Client: The target is a DUF4352 domain-containing protein from Microbacteriaceae: MVEATWGQVADLGNGVQATIADSKRLEVKAETPGETSGPAVALTVELTNKSQGSIDVGSPIVTLTDQAGVLGQPTTSSPFKPFTGSVAPGKSAAAVLVFLVPRSDAGPFKLSVTYAAGQPTALFSGTI

The starting nanobody, numbered sequentially, is: EVQLVESGGGLVQAGGSLRLSCVASGIDLRLGATAWYRQPPGNERDWVATIFQTNIKYADSVKGRFTVSRDNAKNTLYLQMNSLEPEDTATYYCWDKSEDIWGQGTLVTVSS

Co-folded model of the target and the binder:
Amino acid sequence: MVEATWGQVADLGNGVQATIADSKRLEVKAETPGETSGPAVALTVELTNKSQGSIDVGSPIVTLTDQAGVLGQPTTSSPFKPFTGSVAPGKSAAAVLVFLVPRSDAGPFKLSVTYAAGQPTALFSGTI
Amino acid sequence: EVQLVESGGGLVQAGGSLRLSCVASGIDLRLGATAWYRQPPGNERDWVATIFQTNIKYADSVKGRFTVSRDNAKNTLYLQMNSLEPEDTATYYCWDKSEDIWGQGTLVTVSS
């Protein structure tokens, strides 16, 4: 477990670093069946490859919890943008991850980021 | 070229089971939301289930009977259908949200 606050850099192992480049509150309109509209937070997560080989960032596991441990519900509603493919040495990839949270939920929040199985998890904390 | 191809449909007795497959090419099913829909004869397409990362949602009519899974190595989405009823008779489609594309469908017929 690697702990950080918003904007700090967390080392995820194997030369991969993560940071939360932006955070904001918004209202989303559901675009996919089974998803709901409502108040949400959007977090821009940046992964940087400091290693000498390409890394696969296609399926990081990212969860958001509030101070009470309640999970934000992930959604594909705009402005959601997934990580894509692999990241060459020295390069970065960014995703915009969107989670439904009640408007009254002031946080603070924790964002857990694991980019690959068997690697350290970064836990970012902050308010949005 | 981005393509989704469903398979696994067929004729089955009520109470039986089938597993449908949706093989994707040109897109990575890990990155976005993918869904199963079905179109009963003479009716509009109905939503069945959606998978996004590890989050799976089901229509009320299929909860407890249908299960979605994904094989990332084969880039394939599955729909396991158990306890089938004649009302489940339909052409089943997979849909990818990011590309807004559909497969050609696979027909499931459930006889009483």

Where does it sit?

Consultant: On target loops. CDR1 lies near Gly58 and Pro82, CDR2 reaches Pro33, Gly34 and the Pro74 stretch, and CDR3 meets Glu31 and Thr76. All structures and binding outcomes here are predictions, with no measurements behind them.

Client: Binder Leu31 rests on target Gly58 and Pro82, and binder Thr50 hydrogen-bonds to target Pro33's backbone. Is Leu31→Tyr/Thr50→Ala harmful or helpful?

Consultant: Harmful, as predicted. No reliable pose emerges. Alanine cannot make that hydrogen bond, and tyrosine may be too bulky.

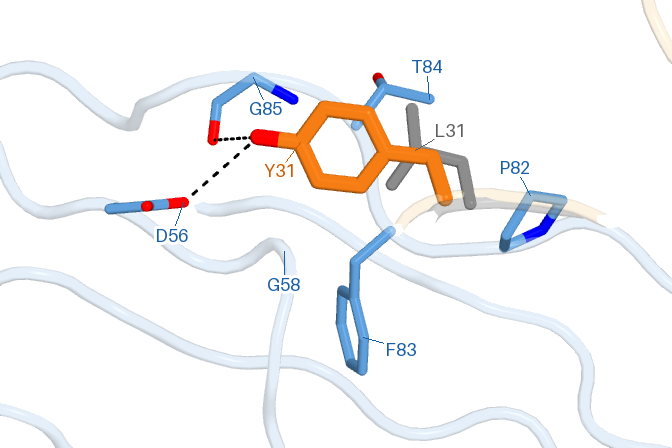
Leu31→Tyr near target Gly58 and Pro82, with the old side chain gray, the new orange and target residues blue. Dashes in these pictures mark polar contacts in a single prediction; the text counts only contacts that most of the models share.

Client: Binder Gly32 has no steady contact; Lys97 salt-bridges target Glu31 and touches Thr32 and Thr76. Does Gly32→Tyr/Lys97→Arg cost any binding?

Consultant: No, predicted binding improves, making this the incumbent. Tyr32 covers target Phe80 and Pro82, plausibly good partners for a ring. Arg97 keeps the salt bridge and adds a hydrogen bond to Thr32. Binder Trp95 gains target Pro33, though Arg30 loses its salt bridge to target Asp56.

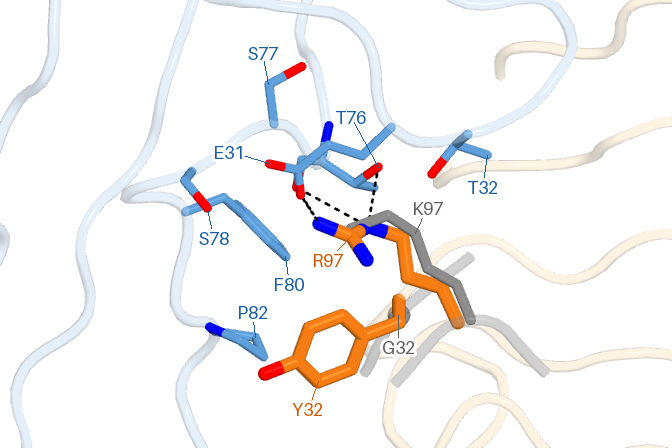
Gly32→Tyr/Lys97→Arg with target Glu31, Thr76, Phe80 and Pro82.

Client: Arg30 now touches target Ser59, and Leu31 touches Pro82 and Thr84. Would Arg30→Asn/Leu31→Phe be worth keeping?

Consultant: No, predicted binding declines, and the placement is uncertain. Position 31 may again struggle with a large ring.

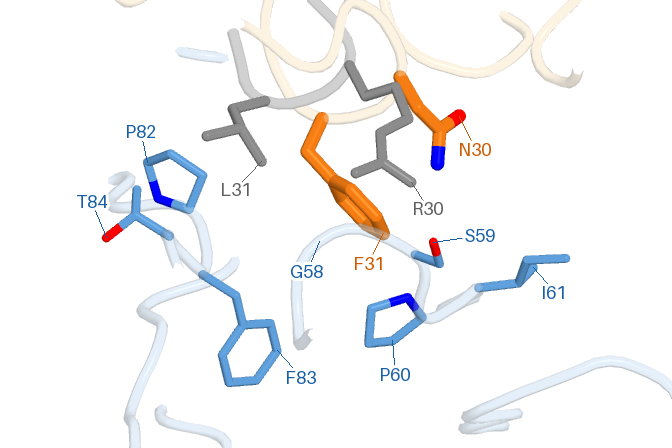
Arg30→Asn/Leu31→Phe near target Ser59, Pro82 and Thr84.

Client: Leu31 and Tyr32 both lean on target Pro82. Is Leu31→Lys/Tyr32→Arg better, worse or the same?

Consultant: Far worse in the model, with no dependable pose. Two positive charges probably suit this largely nonpolar patch poorly.

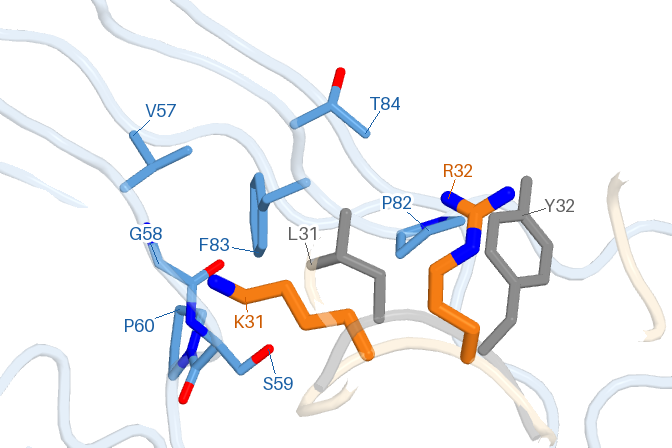
Leu31→Lys/Tyr32→Arg laid onto the incumbent's pose, near target Gly58 and Pro82.

Client: Leu31 contacts target Pro82 and Thr84; Lys57 touches only Gly34. Does Leu31→His/Lys57→Tyr strengthen or weaken the complex?

Consultant: It is predicted to strengthen it, and becomes the incumbent. His31 adds target Gly58 and a hydrogen bond to Phe83's backbone. Tyr57 spans Gly34 and Glu35 and hydrogen-bonds to Gln73. Both rings combine packing with a polar group, perhaps outweighing Arg97's lost hydrogen bonds to Thr76.

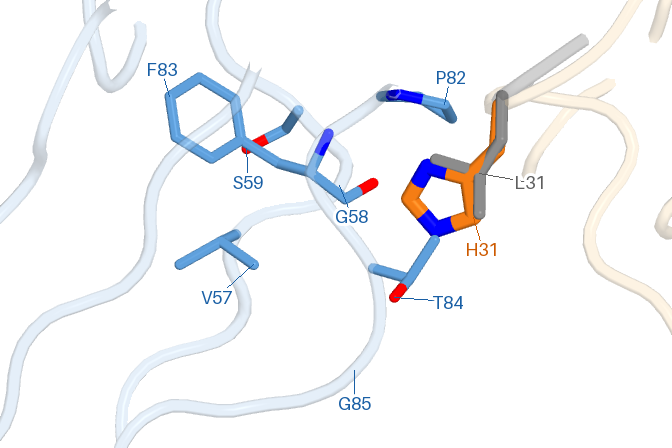
Leu31→His among target Gly58, Pro82, Phe83 and Thr84.

Client: Asn55 hydrogen-bonds to target Gln73 and touches Pro74; Arg97 holds Glu31 and Thr32. Does Asn55→Gly/Arg97→Leu help or harm?

Consultant: The predicted harm is large, and no convincing pose remains. Leucine cannot pair with glutamate, and glycine has no side chain to offer.

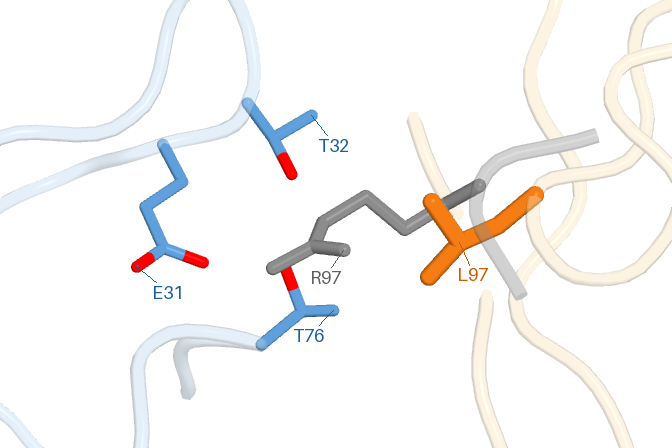
Arg97→Leu beside target Glu31, Thr32 and Thr76.

Client: Asn55 still meets target Gln73 and Pro74, while Ile56 has no steady partner. Does Asn55→Leu/Ile56→Gln cost anything?

Consultant: No, it gains predicted binding and takes over as incumbent. Leu55 keeps Pro74, which binder Gln53 now also touches; Gln56 makes no lasting contact. The hydrogen bond from position 55 looks dispensable, and packing around the proline may compensate.

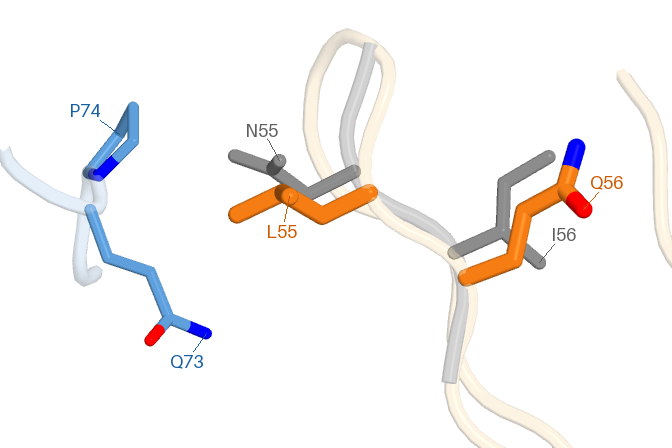
Asn55→Leu/Ile56→Gln near target Gln73 and Pro74.

Client: Tyr32 covers target Thr76, Phe80 and Pro82; Tyr57 meets Gly34, Glu35 and Gln73. Is Tyr32→Phe/Tyr57→Lys worth adopting?

Consultant: No, predicted binding falls sharply, without a trustworthy pose. Both hydroxyls go, including the likely link to Gln73, but either change could be responsible.

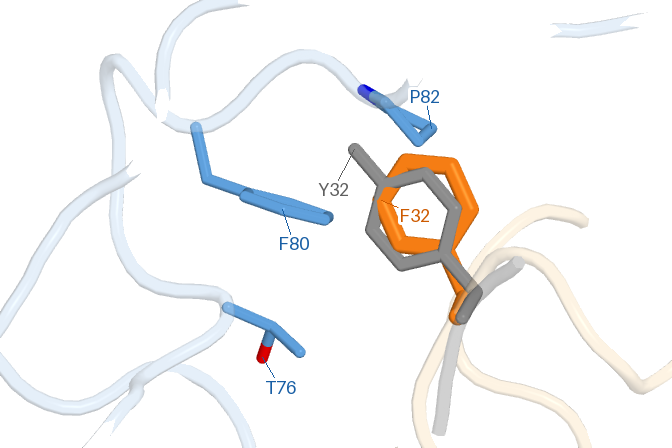
Tyr32→Phe beside target Thr76, Phe80 and Pro82.

Client: Tyr32 has that same patch, and Arg97 bonds to target Glu31, Thr32 and Thr76. How does Tyr32→Trp/Arg97→Tyr compare with the incumbent?

Consultant: Far worse, by prediction. Trp32 reaches target Gly58 and Phe83, while Tyr97 joins it on Phe80 and Pro82. The salt bridge disappears, as do the His31–Pro82 and Trp95–Pro33 contacts. Extra aromatic packing apparently cannot replace them.

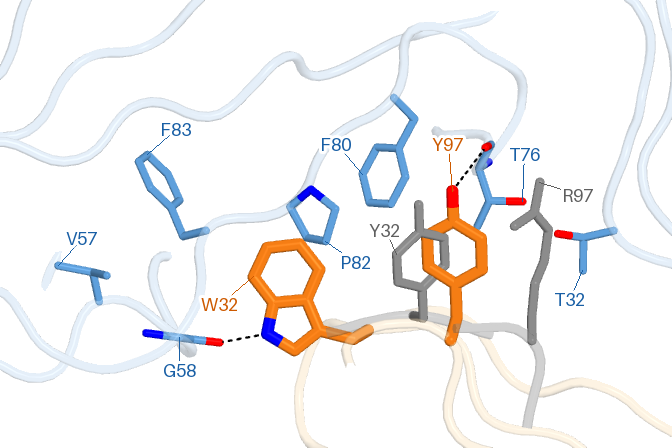
Tyr32→Trp/Arg97→Tyr among target Gly58, Thr76, Phe80 and Pro82.

Client: With Tyr32 on the target's Phe80 patch and Tyr57 bonded to Gln73, does Tyr32→Phe/Tyr57→Ile strengthen or weaken things?

Consultant: It greatly weakens the modelled complex. Phe32 loses target Thr76, though binder Ala33 picks it up. Ile57 retains only Gly34, probably being too short and nonpolar for Glu35 and Gln73.

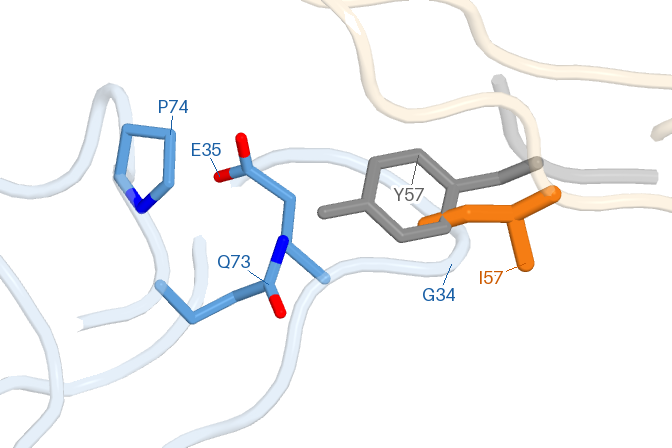
Tyr57→Ile near target Gly34, Glu35 and Gln73.

Client: Arg30 touches target Ser59, and Tyr57 links Gly34 and Glu35 with Gln73. Is Arg30→Leu/Tyr57→Val helpful or harmful?

Consultant: Very harmful, the prediction says. Leu30 finds no steady partner and Val57 keeps only Gly34. The His31–Pro82 and Leu55–Pro74 contacts also vanish, suggesting wider loosening.

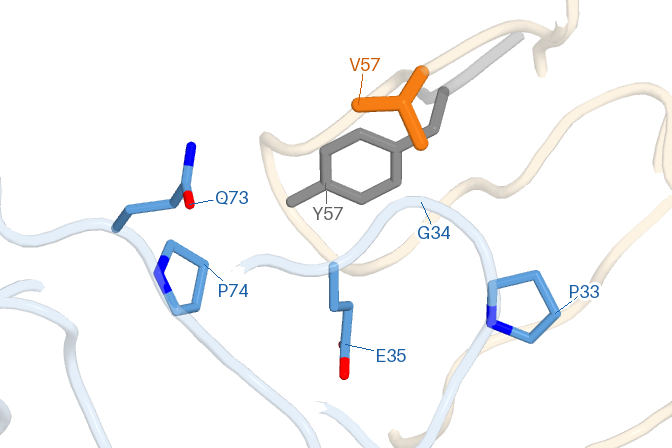
Tyr57→Val near target Gly34, Glu35 and Gln73.

Client: Phe52 lies across target Pro74, Thr75, Thr76 and Phe80; Arg97 pairs with Glu31. Does Phe52→Met/Arg97→Phe cost binding?

Consultant: Yes, much predicted binding is lost, and the pose is unresolved. Losing both a flat packing surface and a charge pair may explain it.

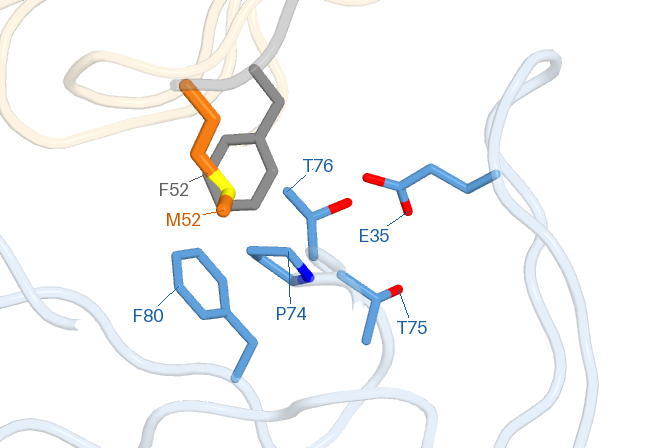
Phe52→Met against target Pro74, Thr75, Thr76 and Phe80.

Client: Tyr57 bonds to target Gln73, and Arg97 to Glu31, Thr32 and Thr76. Would Tyr57→Ile/Arg97→Ile be worth keeping?

Consultant: No, computed binding drops steeply, with no credible placement. Isoleucine side chains can make none of those polar bonds.

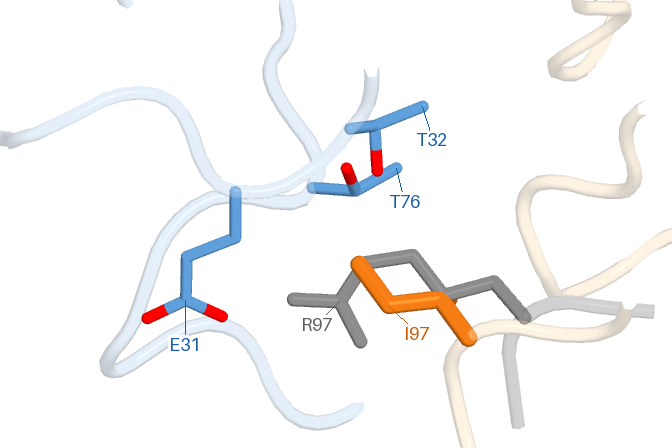
Arg97→Ile beside target Glu31, Thr32 and Thr76.

Client: Thr50 bonds to target Pro33's backbone, and Tyr57 rests on Gly34 and Glu35. Is Thr50→Asp/Tyr57→Asp better, worse or the same?

Consultant: Predicted to be far worse, and it never settles into a clear pose. The target's acidic loop may repel two aspartates, which also cannot donate hydrogen bonds when charged.

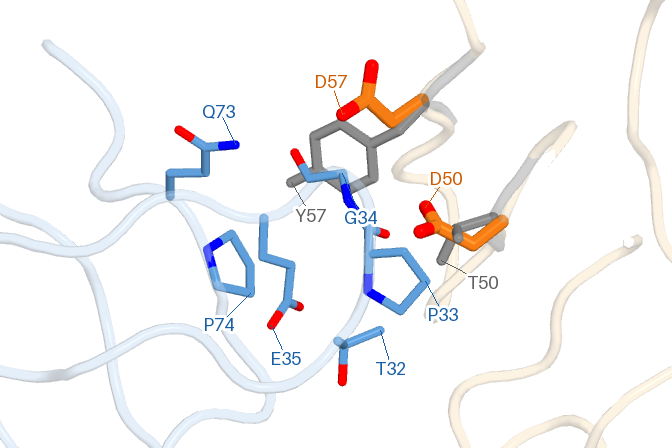
Thr50→Asp/Tyr57→Asp laid onto the incumbent's pose, near target Pro33, Glu35 and Gln73.

Client: Arg30 touches target Ser59; Tyr32 covers Thr76, Phe80 and Pro82. Does Arg30→His/Tyr32→Trp strengthen or weaken the complex?

Consultant: It strengthens the predicted complex and is the new incumbent. His30 hydrogen-bonds to target Gly58's backbone, and Trp32 presents a broader ring to the same three partners. Since tryptophan is tolerated here, its earlier setback probably owes more to losing Arg97.

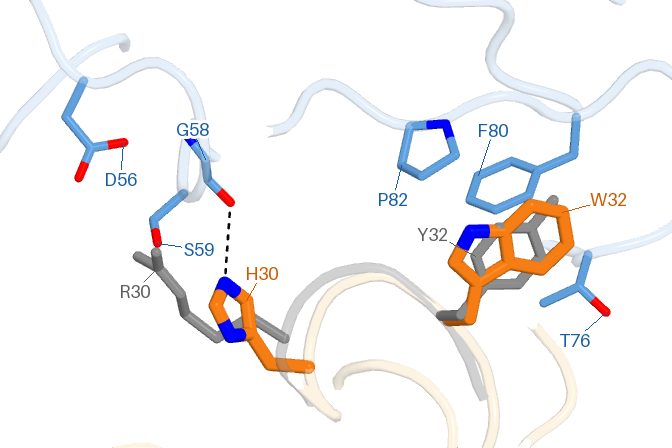
Arg30→His/Tyr32→Trp with target Gly58, Thr76, Phe80 and Pro82.

Client: His31 now bonds to target Gly58's backbone and touches Pro82 and Thr84; Trp95 rests on Pro33. Is His31→Leu/Trp95→Asp harmful or helpful?

Consultant: Strongly harmful in the model. Leu31 loses the hydrogen bond and Thr84, while Asp95 has no steady contact. Binder Tyr37 leaves Pro33 and Arg97 loses its salt bridge, so the added negative charge may disturb that loop.

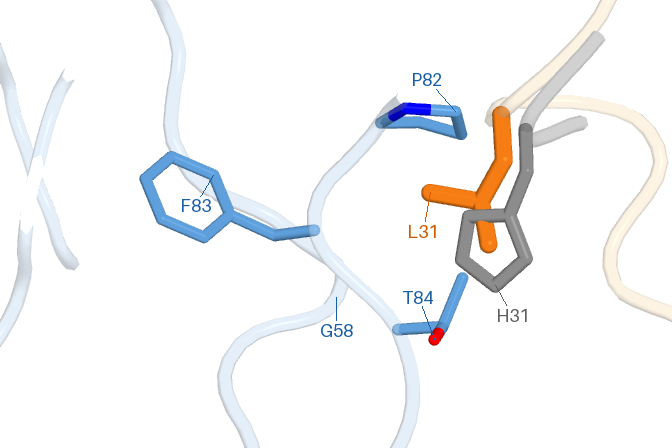
His31→Leu near target Gly58, Pro82 and Thr84.

Client: Thr50 holds target Pro33's backbone, and Gln53 touches Pro74. Does Thr50→Gly/Gln53→Arg cost anything?

Consultant: Yes, a large predicted loss, with no secure pose. Glycine removes the hydroxyl that probably anchors Pro33; the arginine's share is unclear.

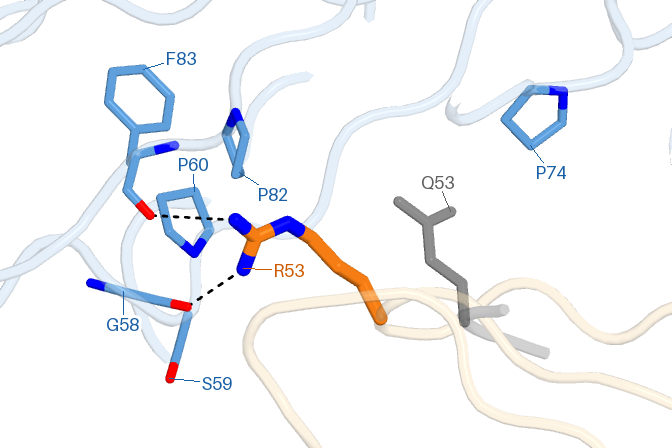
Gln53→Arg near target Ser59, Pro74 and Pro82.

Client: Which design comes out best?

Consultant: The incumbent from the fifteenth trial, predicted to bind far better than the start, with a confidently modelled interface. It carries Arg30→His/Leu31→His/Gly32→Trp/Asn55→Leu/Ile56→Gln/Lys57→Tyr/Lys97→Arg.

Its sequence is: EVQLVESGGGLVQAGGSLRLSCVASGIDLHHWATAWYRQPPGNERDWVATIFQTLQYYADSVKGRFTVSRDNAKNTLYLQMNSLEPEDTATYYCWDRSEDIWGQGTLVTVSS

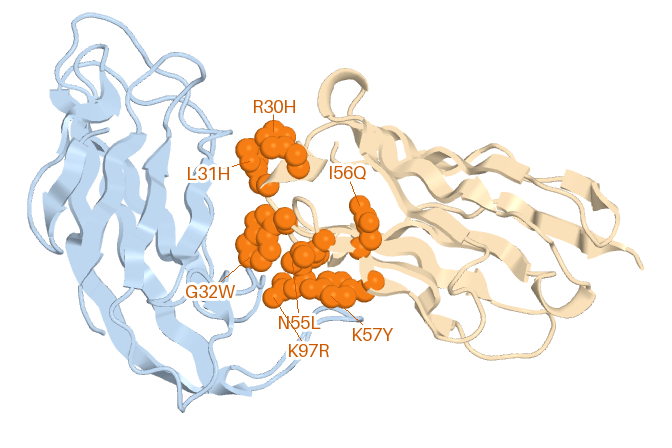
The final complex, target pale blue and binder pale orange, with side chains that differ from the start as orange spheres.

Client: So what does this target want?

Consultant: Every trial pairs two changes, so individual credit is inferred. The predictions favor rings against the target's prolines: binder Trp32 on Pro82 and Phe80, Phe52 along Pro74 to Thr76, and Tyr37, Trp47 and Trp95 around Pro33. Gln53 and Leu55 add packing on Pro74.

They also favor well-placed polar anchors: histidines at binder 30 and 31 for target Gly58's backbone, Thr50 for Pro33's backbone, Tyr57 for Gln73, and Arg97 for Glu31 and Thr32. They argue against larger rings at 31, positive charges at 31 and 32 together, aspartates near the acidic loop, uncharged replacements for Arg97, and giving up Thr50 or Tyr57.